The surface that this binder covered on a DUF3343 domain-containing protein from Lachnospiraceae spanned helix, strand and loop. It combined a nonpolar patch of methionine, leucine, isoleucine and proline with several arginines and a few small polar residues. Every structure and every effect on binding described here was predicted by computer, not measured.

Target sequence: MHQMDYYYILAFENTRDAMTALSLSREQIRALIMPIPSDISSGCGLALRFPDSTEEQILSFCQKLDFPCTLYKMVTAKVNGRRAVTKLFQQQHS

Starting design, a 90-residue minibinder: MSKKKKKEIREKQRELLREIAKAVLEQAGYEDPDEIVEEVFEDVEDFSPKDVFKRLAPIVGPNEDAKEYLEKFMKAFQEFVKEIEKEANQ

Structure prediction before any mutation:
């Protein structure tokens, strides 16, 4: 359980794109839906979390999508009630 | 709206509702959300938004993090319904 030092979270502009990404993930990578964390600003309230994959595997999946999305790396520990967030990948093409 | 589009919309809604139930149960600390989802919704032939939120609320209400999860998912689900209804009417 200490292996989850980071959350990998993929954010979308709309809910349809989030569900499309979830559907595409089923044969490729384990993905779970979650409400967008308050630490992340996004266009819709759904995001994907990737609990069992390496950063490289997650980036490879994101690059297969053809709609806007942003991949974040979020630290699991809170500092002053907030988690640090780093943007790893962003795609604006729709 | 055609019968085929209505069926597709209901299937997409049902898929999201099932994923929401699993995510909420995980947030509430349940280790086997798939089994609990099957048990909680065993007697519901058609997953409806009402049934999912009504059945999950007592289970997660004591857990403030899971309650917040459920509330955020309810808002996101309403946005999803609006999105697919808008597209179906074009």
């Amino acid at each position: 359980m200490h292996q989850m030092d980071y959350y990998y979270i993929l954010a979308f502009e709309n809910t349809r794109d989030a569900m499309t990404a979830l559907s595409l993930s089923r044969e490729q990578i384990r993905a779970l839906i979650m409400p967008i964390p308050s630490d992340i600003s996004s266009g819709c309230g759904l995001a994907l979390r990737f609990p069992d994959s390496t950063e490289e595997q997650i980036l490879s999946f994101c690059q297969k999508l053809d709609f806007p999305c942003t991949l974040y790396k979020m630290v699991t520990a809170k500092v002053n009630g907030r988690r640090a967030v780093t943007k790893l990948f962003q795609q604006q093409h729709s | 709206m055609s019968k085929k589009k209505k069926k597709e919309i209901r299937e997409k809604q049902r898929e999201l509702l099932r994923e929401i139930a699993k995510a909420v149960l995980e947030q509430a600390g349940y280790e086997d959300p798939d089994e609990i989802v099957e048990e909680v919704f065993e007697d519901v032939e058609d997953f409806s938004p009402k049934d999912v939120f009504k059945r999950l609320a007592p289970i997660v209400g004591p857990n403030e993090d899971a309650k917040e999860y459920l509330e955020k998912f309810m808002k996101a689900f309403q946005e999803f319904v609006k999105e697919i209804e808008k597209e179906a009417n074009q």

The binder met the target with helices 1 and 4. Each design was made from the parent sequence, meaning the best so far, and its edits were carried forward only if it ranked better.

The first edit was L16->A in helix 1, where the leucine rested against target M19 and L46. The design ranked worse. It could not be placed on the target with confidence, probably because alanine was too small to fill the space beside those nonpolar side chains.

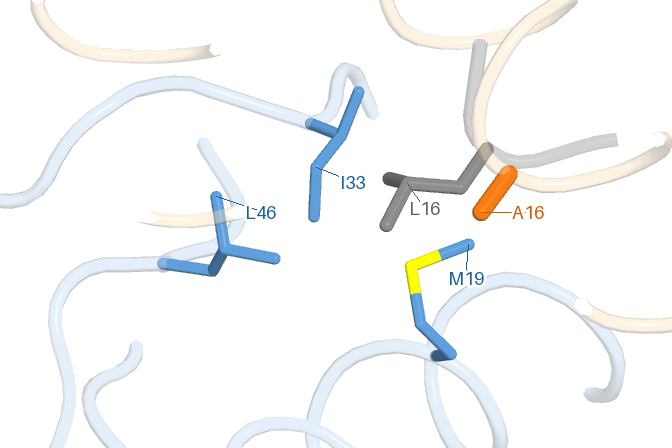
L16->A near target M19, I33 and L46, with the old side chain in gray, the new one in orange and target residues in blue. Dashes in these pictures mark polar contacts in a single prediction; the discussion ignores those that don't recur across predictions.

Y69->I and E83->K came together in helix 4. Y69 had touched target M34 and P35, while E83 lay against target N14 and T15 and hydrogen-bonded to the backbone of T15 and R16. This pair ranked far worse, and no reliable complex emerged. Lysine cannot accept hydrogen bonds as glutamate does, though losing the aromatic ring may also have mattered.

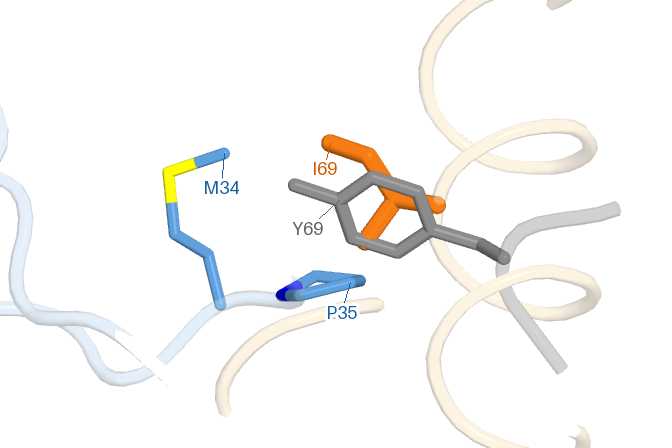
Y69->I beside target M34 and P35.

F73->D and F80->K changed two rings on helix 4. F73 had sat against target I33, M34, P35 and L46, and F80 against target T15 and M19. The result ranked far worse, with no dependable placement. Burying charges against mostly nonpolar surface was the likely cost, though the two effects could not be separated.

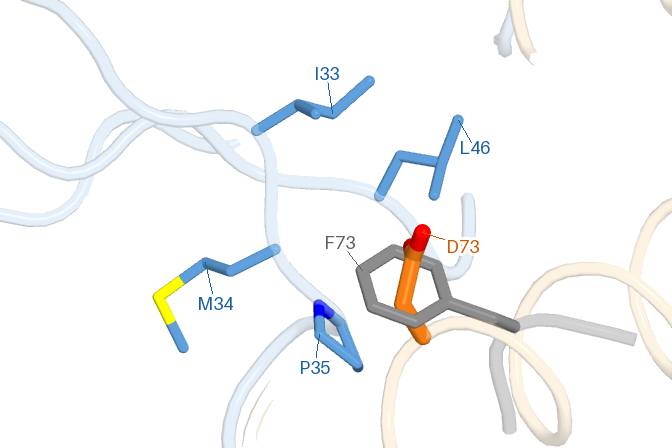
F73->D with target I33, M34, P35 and L46.

E79->Q altered a helix 4 glutamate that only grazed target C44. It ranked better and became the parent sequence. Q79 now leaned on target T15, and binder K75 reached target C44. A neutral amide may have settled more easily at the interface than a carboxylate, which holds water tightly.

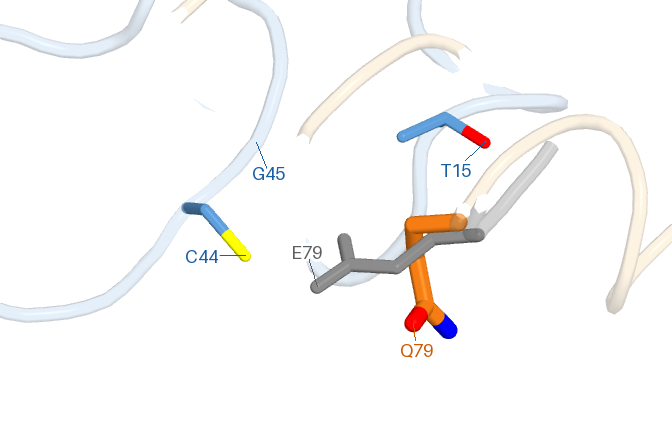
E79->Q near target T15, C44 and G45.

Next came Y69->W and F80->Y, at rings that touched target P35 and target T15 and M19, respectively. The ranking hardly moved, so neither was kept. W69 added target M34, Y80 added target R16, and binder E19 met target I33. Losses may have offset these gains: binder L16 left target L46, binder E26 lost a salt bridge to target R30, and binder E83 lost a hydrogen bond to target T15.

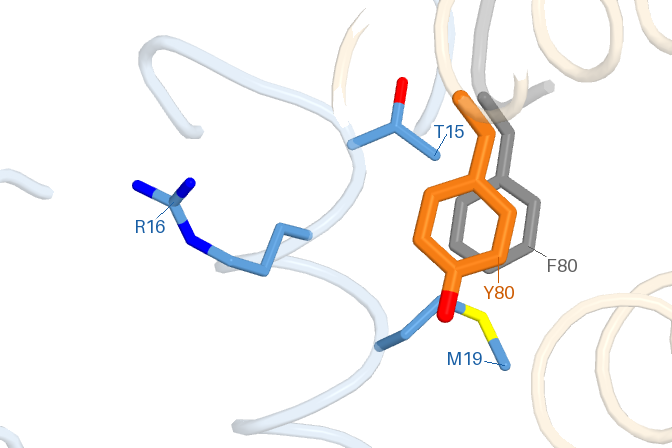
F80->Y beside target T15, R16 and M19.

F80->Y, at the ring against target T15 and M19, was then paired with E26->I in helix 1, where the glutamate bridged to target R30 and touched L32. This design ranked better, and both edits entered the parent sequence. I26 gave up the salt bridge but stayed on target L32, Y80 again added target R16, and binder E19 gained target I33. Isoleucine plausibly suited its leucine neighbor, although neither edit was tested alone.

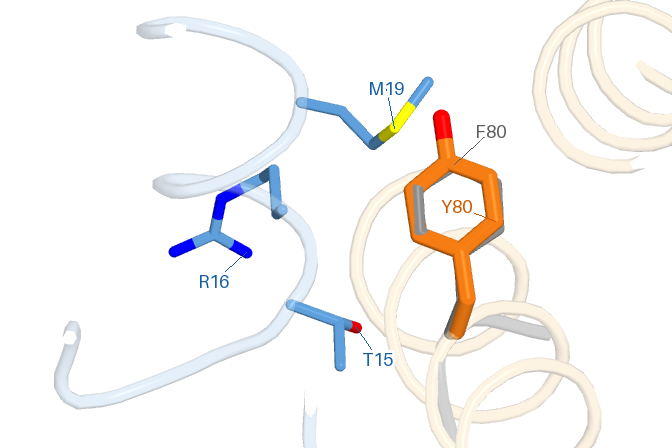
F80->Y with target T15, R16 and M19.

F73->L and A76->L replaced the ring lying on target I33, M34, P35 and L46 and the alanine beside target G45 and L46. Together they ranked worse. L73 held only target M34 and P35, and although L76 added target C44, binder L16, Q79 and Y80 each lost contact with a target neighbor. Removing bulk in one place and adding it a turn away may have shifted the helix.

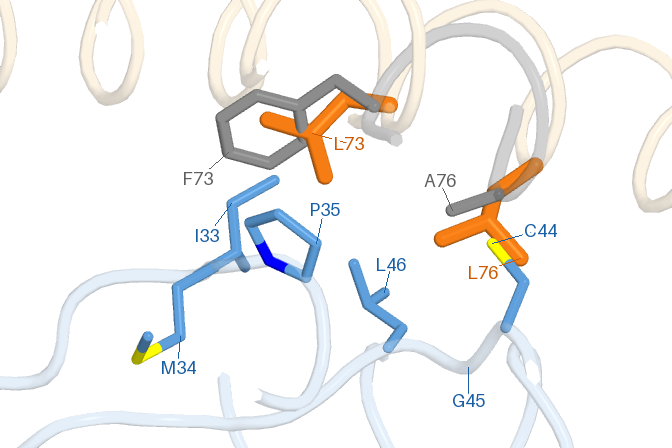
F73->L and A76->L among target I33, M34, P35, C44, G45 and L46.

E83->D shortened the glutamate that touched target N14 and hydrogen-bonded to T15 and R16. It ranked level with the parent sequence and was set aside. D83 retained only a hydrogen bond to target T15, while binder K72 gained one to the backbone of target I36. That bond, or the preserved negative charge, may have cushioned the loss.

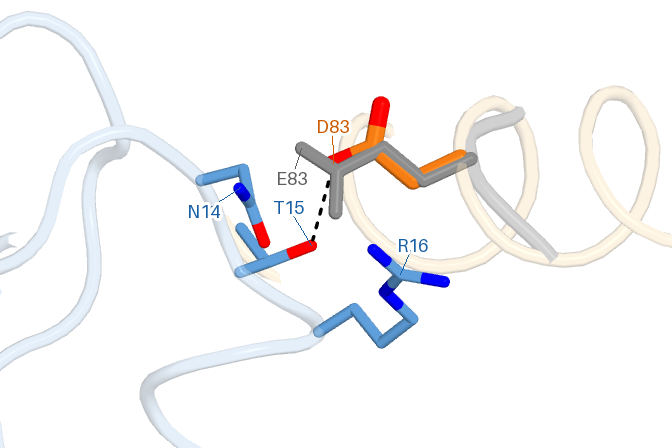
E83->D near target N14, T15 and R16.

E19->D made the same shortening in helix 1, where the glutamate lay along target L22 and I33 and formed a salt bridge with R26. The design ranked far worse. D19 kept the bridge and target L22 but lost I33, suggesting that length mattered here beyond charge alone.

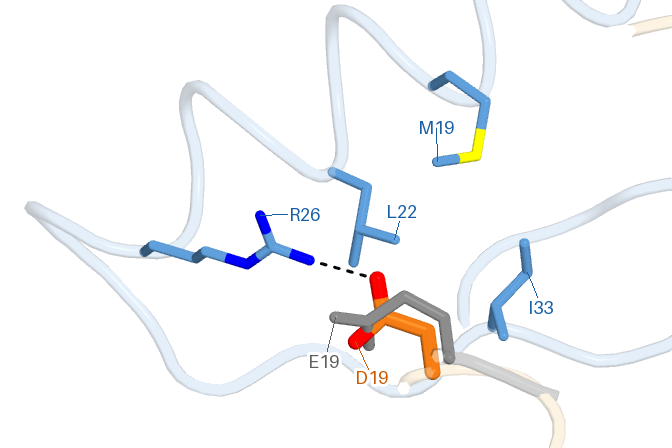
E19->D with target M19, L22, R26 and I33.

One residue along, I20->L changed a side chain that just brushed target I33. It ranked far worse. L20 pressed against target I33 and L46, but binder L16 lost L46, and binder E19 and F73 lost I33. Despite some gains elsewhere, the leucine seemed to crowd its neighbors off the patch.

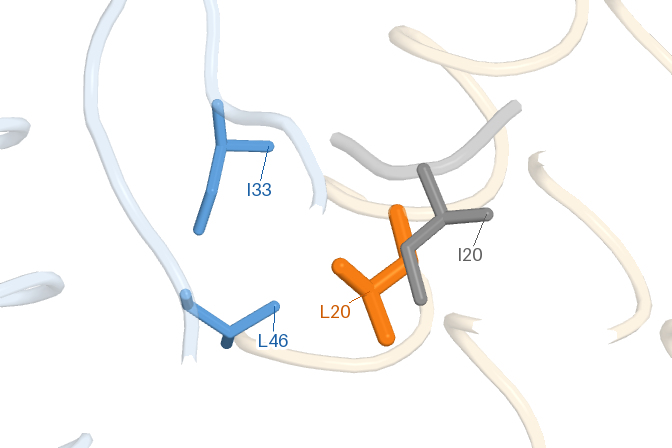
I20->L beside target I33 and L46.

K75->P replaced a helix 4 lysine that by now had no lasting contact with the target. The design ranked better, making it the new parent sequence. P75 had no steady contact either, although binder Y69 regained target M34. Proline usually disturbs a helix and may have adjusted this one, but the contacts did not explain the gain.

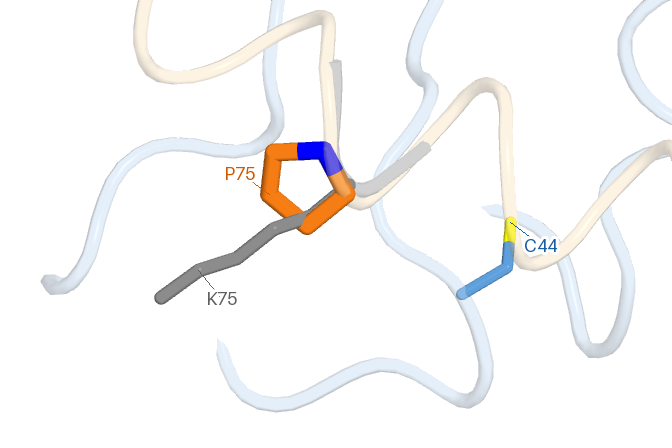
K75->P with target C44.

L16->M, at the leucine against target M19 and L46, was combined with F41->M, at a helix 2 position with no regular target partner. The pair ranked better and was carried forward. M16 kept the same partners, M41 gained none, and binder Y80 added a backbone hydrogen bond to target T15. Meanwhile binder E15 left target M19, and binder A76 left target G45 and L46. Flexible methionine may have fitted the patch more comfortably, or the helix 2 edit may have repacked the binder.

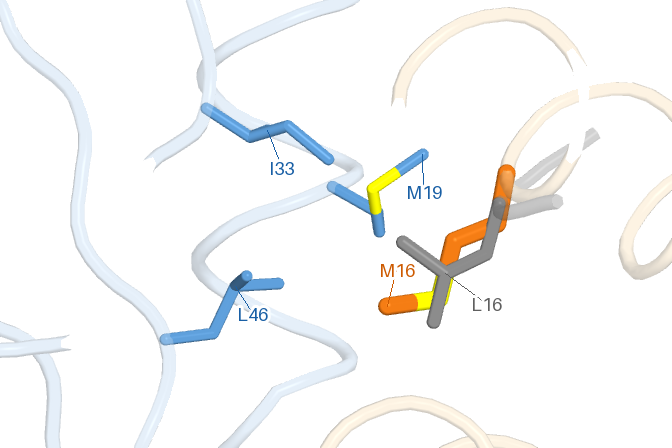
L16->M near target M19, I33 and L46.

E15->Q neutralized a helix 1 glutamate that formed a salt bridge with target R26. The ranking was essentially unchanged, and the parent sequence stayed. Q15 made no persistent contact, so that bridge appeared dispensable, perhaps because binder E19 also paired with the same arginine.

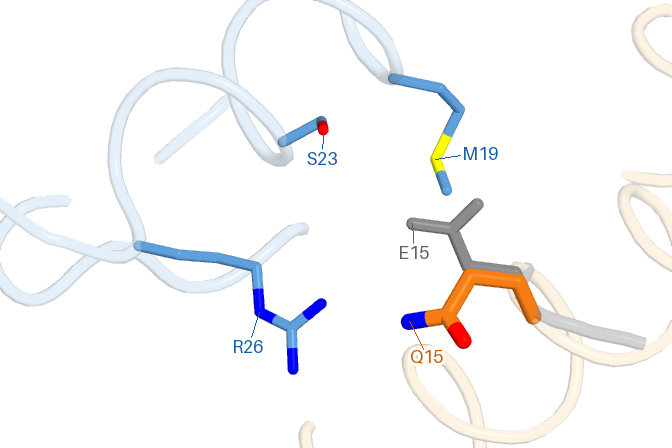
E15->Q with target M19, S23 and R26.

D34->E changed a helix 2 residue with no stable target contact, and Y69->W enlarged the ring on target M34 and P35. This design ranked about the same and was not adopted. E34 found no partner, W69 covered the same residues as tyrosine, and binder E15 regained target M19. The larger ring apparently offered little extra.

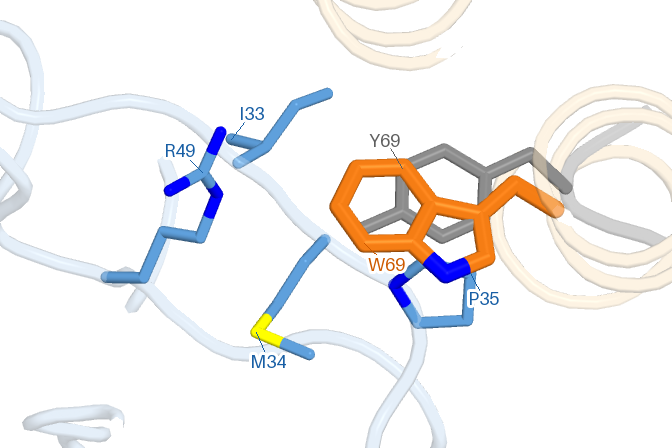
Y69->W near target I33, M34, P35 and R49.

E19->D was then combined with E83->N. E19 had engaged target L22, I33 and R26, and E83 target N14, T15 and R16. The combination ranked worse. N83 kept only a hydrogen bond to target T15, and binder A76 regained target L46. This time D19 retained all its partners, so losing target I33 could not explain both results with aspartate at this position. Either edit may have contributed here.

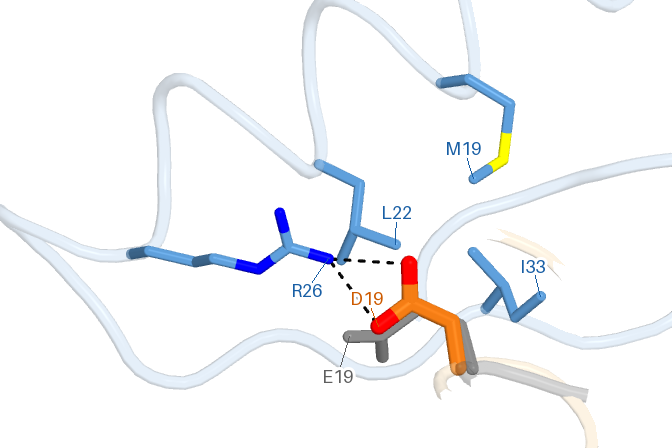
E19->D beside target M19, L22, R26 and I33.

F73->H and E83->R changed the ring on target I33, M34, P35 and L46 and the glutamate bonded to target T15 and R16. The design ranked far worse and had no trustworthy position on the target. Histidine was probably too polar for the patch, and arginine may have been repelled by target R16, but their shares were unresolved.

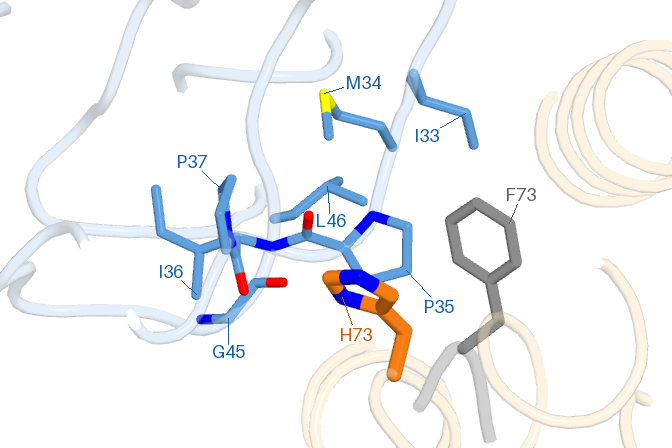
F73->H, laid onto the earlier design's pose, with target I33, M34, P35, I36, P37, G45 and L46.

The best design overall carried L16->M, E26->I, F41->M, K75->P, E79->Q and F80->Y. It ranked far better than the start, and its interface was predicted with confidence.

Final sequence: MSKKKKKEIREKQREMLREIAKAVLIQAGYEDPDEIVEEVMEDVEDFSPKDVFKRLAPIVGPNEDAKEYLEKFMPAFQQYVKEIEKEANQ

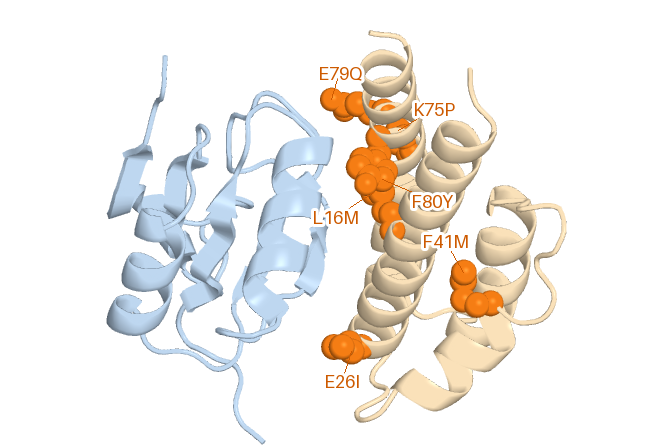
The final complex, with the target in pale blue, the binder in pale orange and side chains that differ from the start as orange spheres.

For this target, the predictions favored nonpolar cover over its M19, I33, M34, P35 and L46. On the binder, that meant methionine or leucine at 16, phenylalanine at 73, and aromatic rings at 69 and 80. Around that core they favored glutamate at 19 facing target R26, glutamine at 79, and an acidic residue at 83 beside target T15 and R16. Proline at 75 helped for unclear reasons, while isoleucine at 26 and methionine at 41 were supported only as parts of paired edits. The predictions disfavored shortening binder residues 16 or 19 and placing leucine at 20. They also went against paired edits that put charged, polar or smaller side chains in place of the rings, or a positive charge at 83.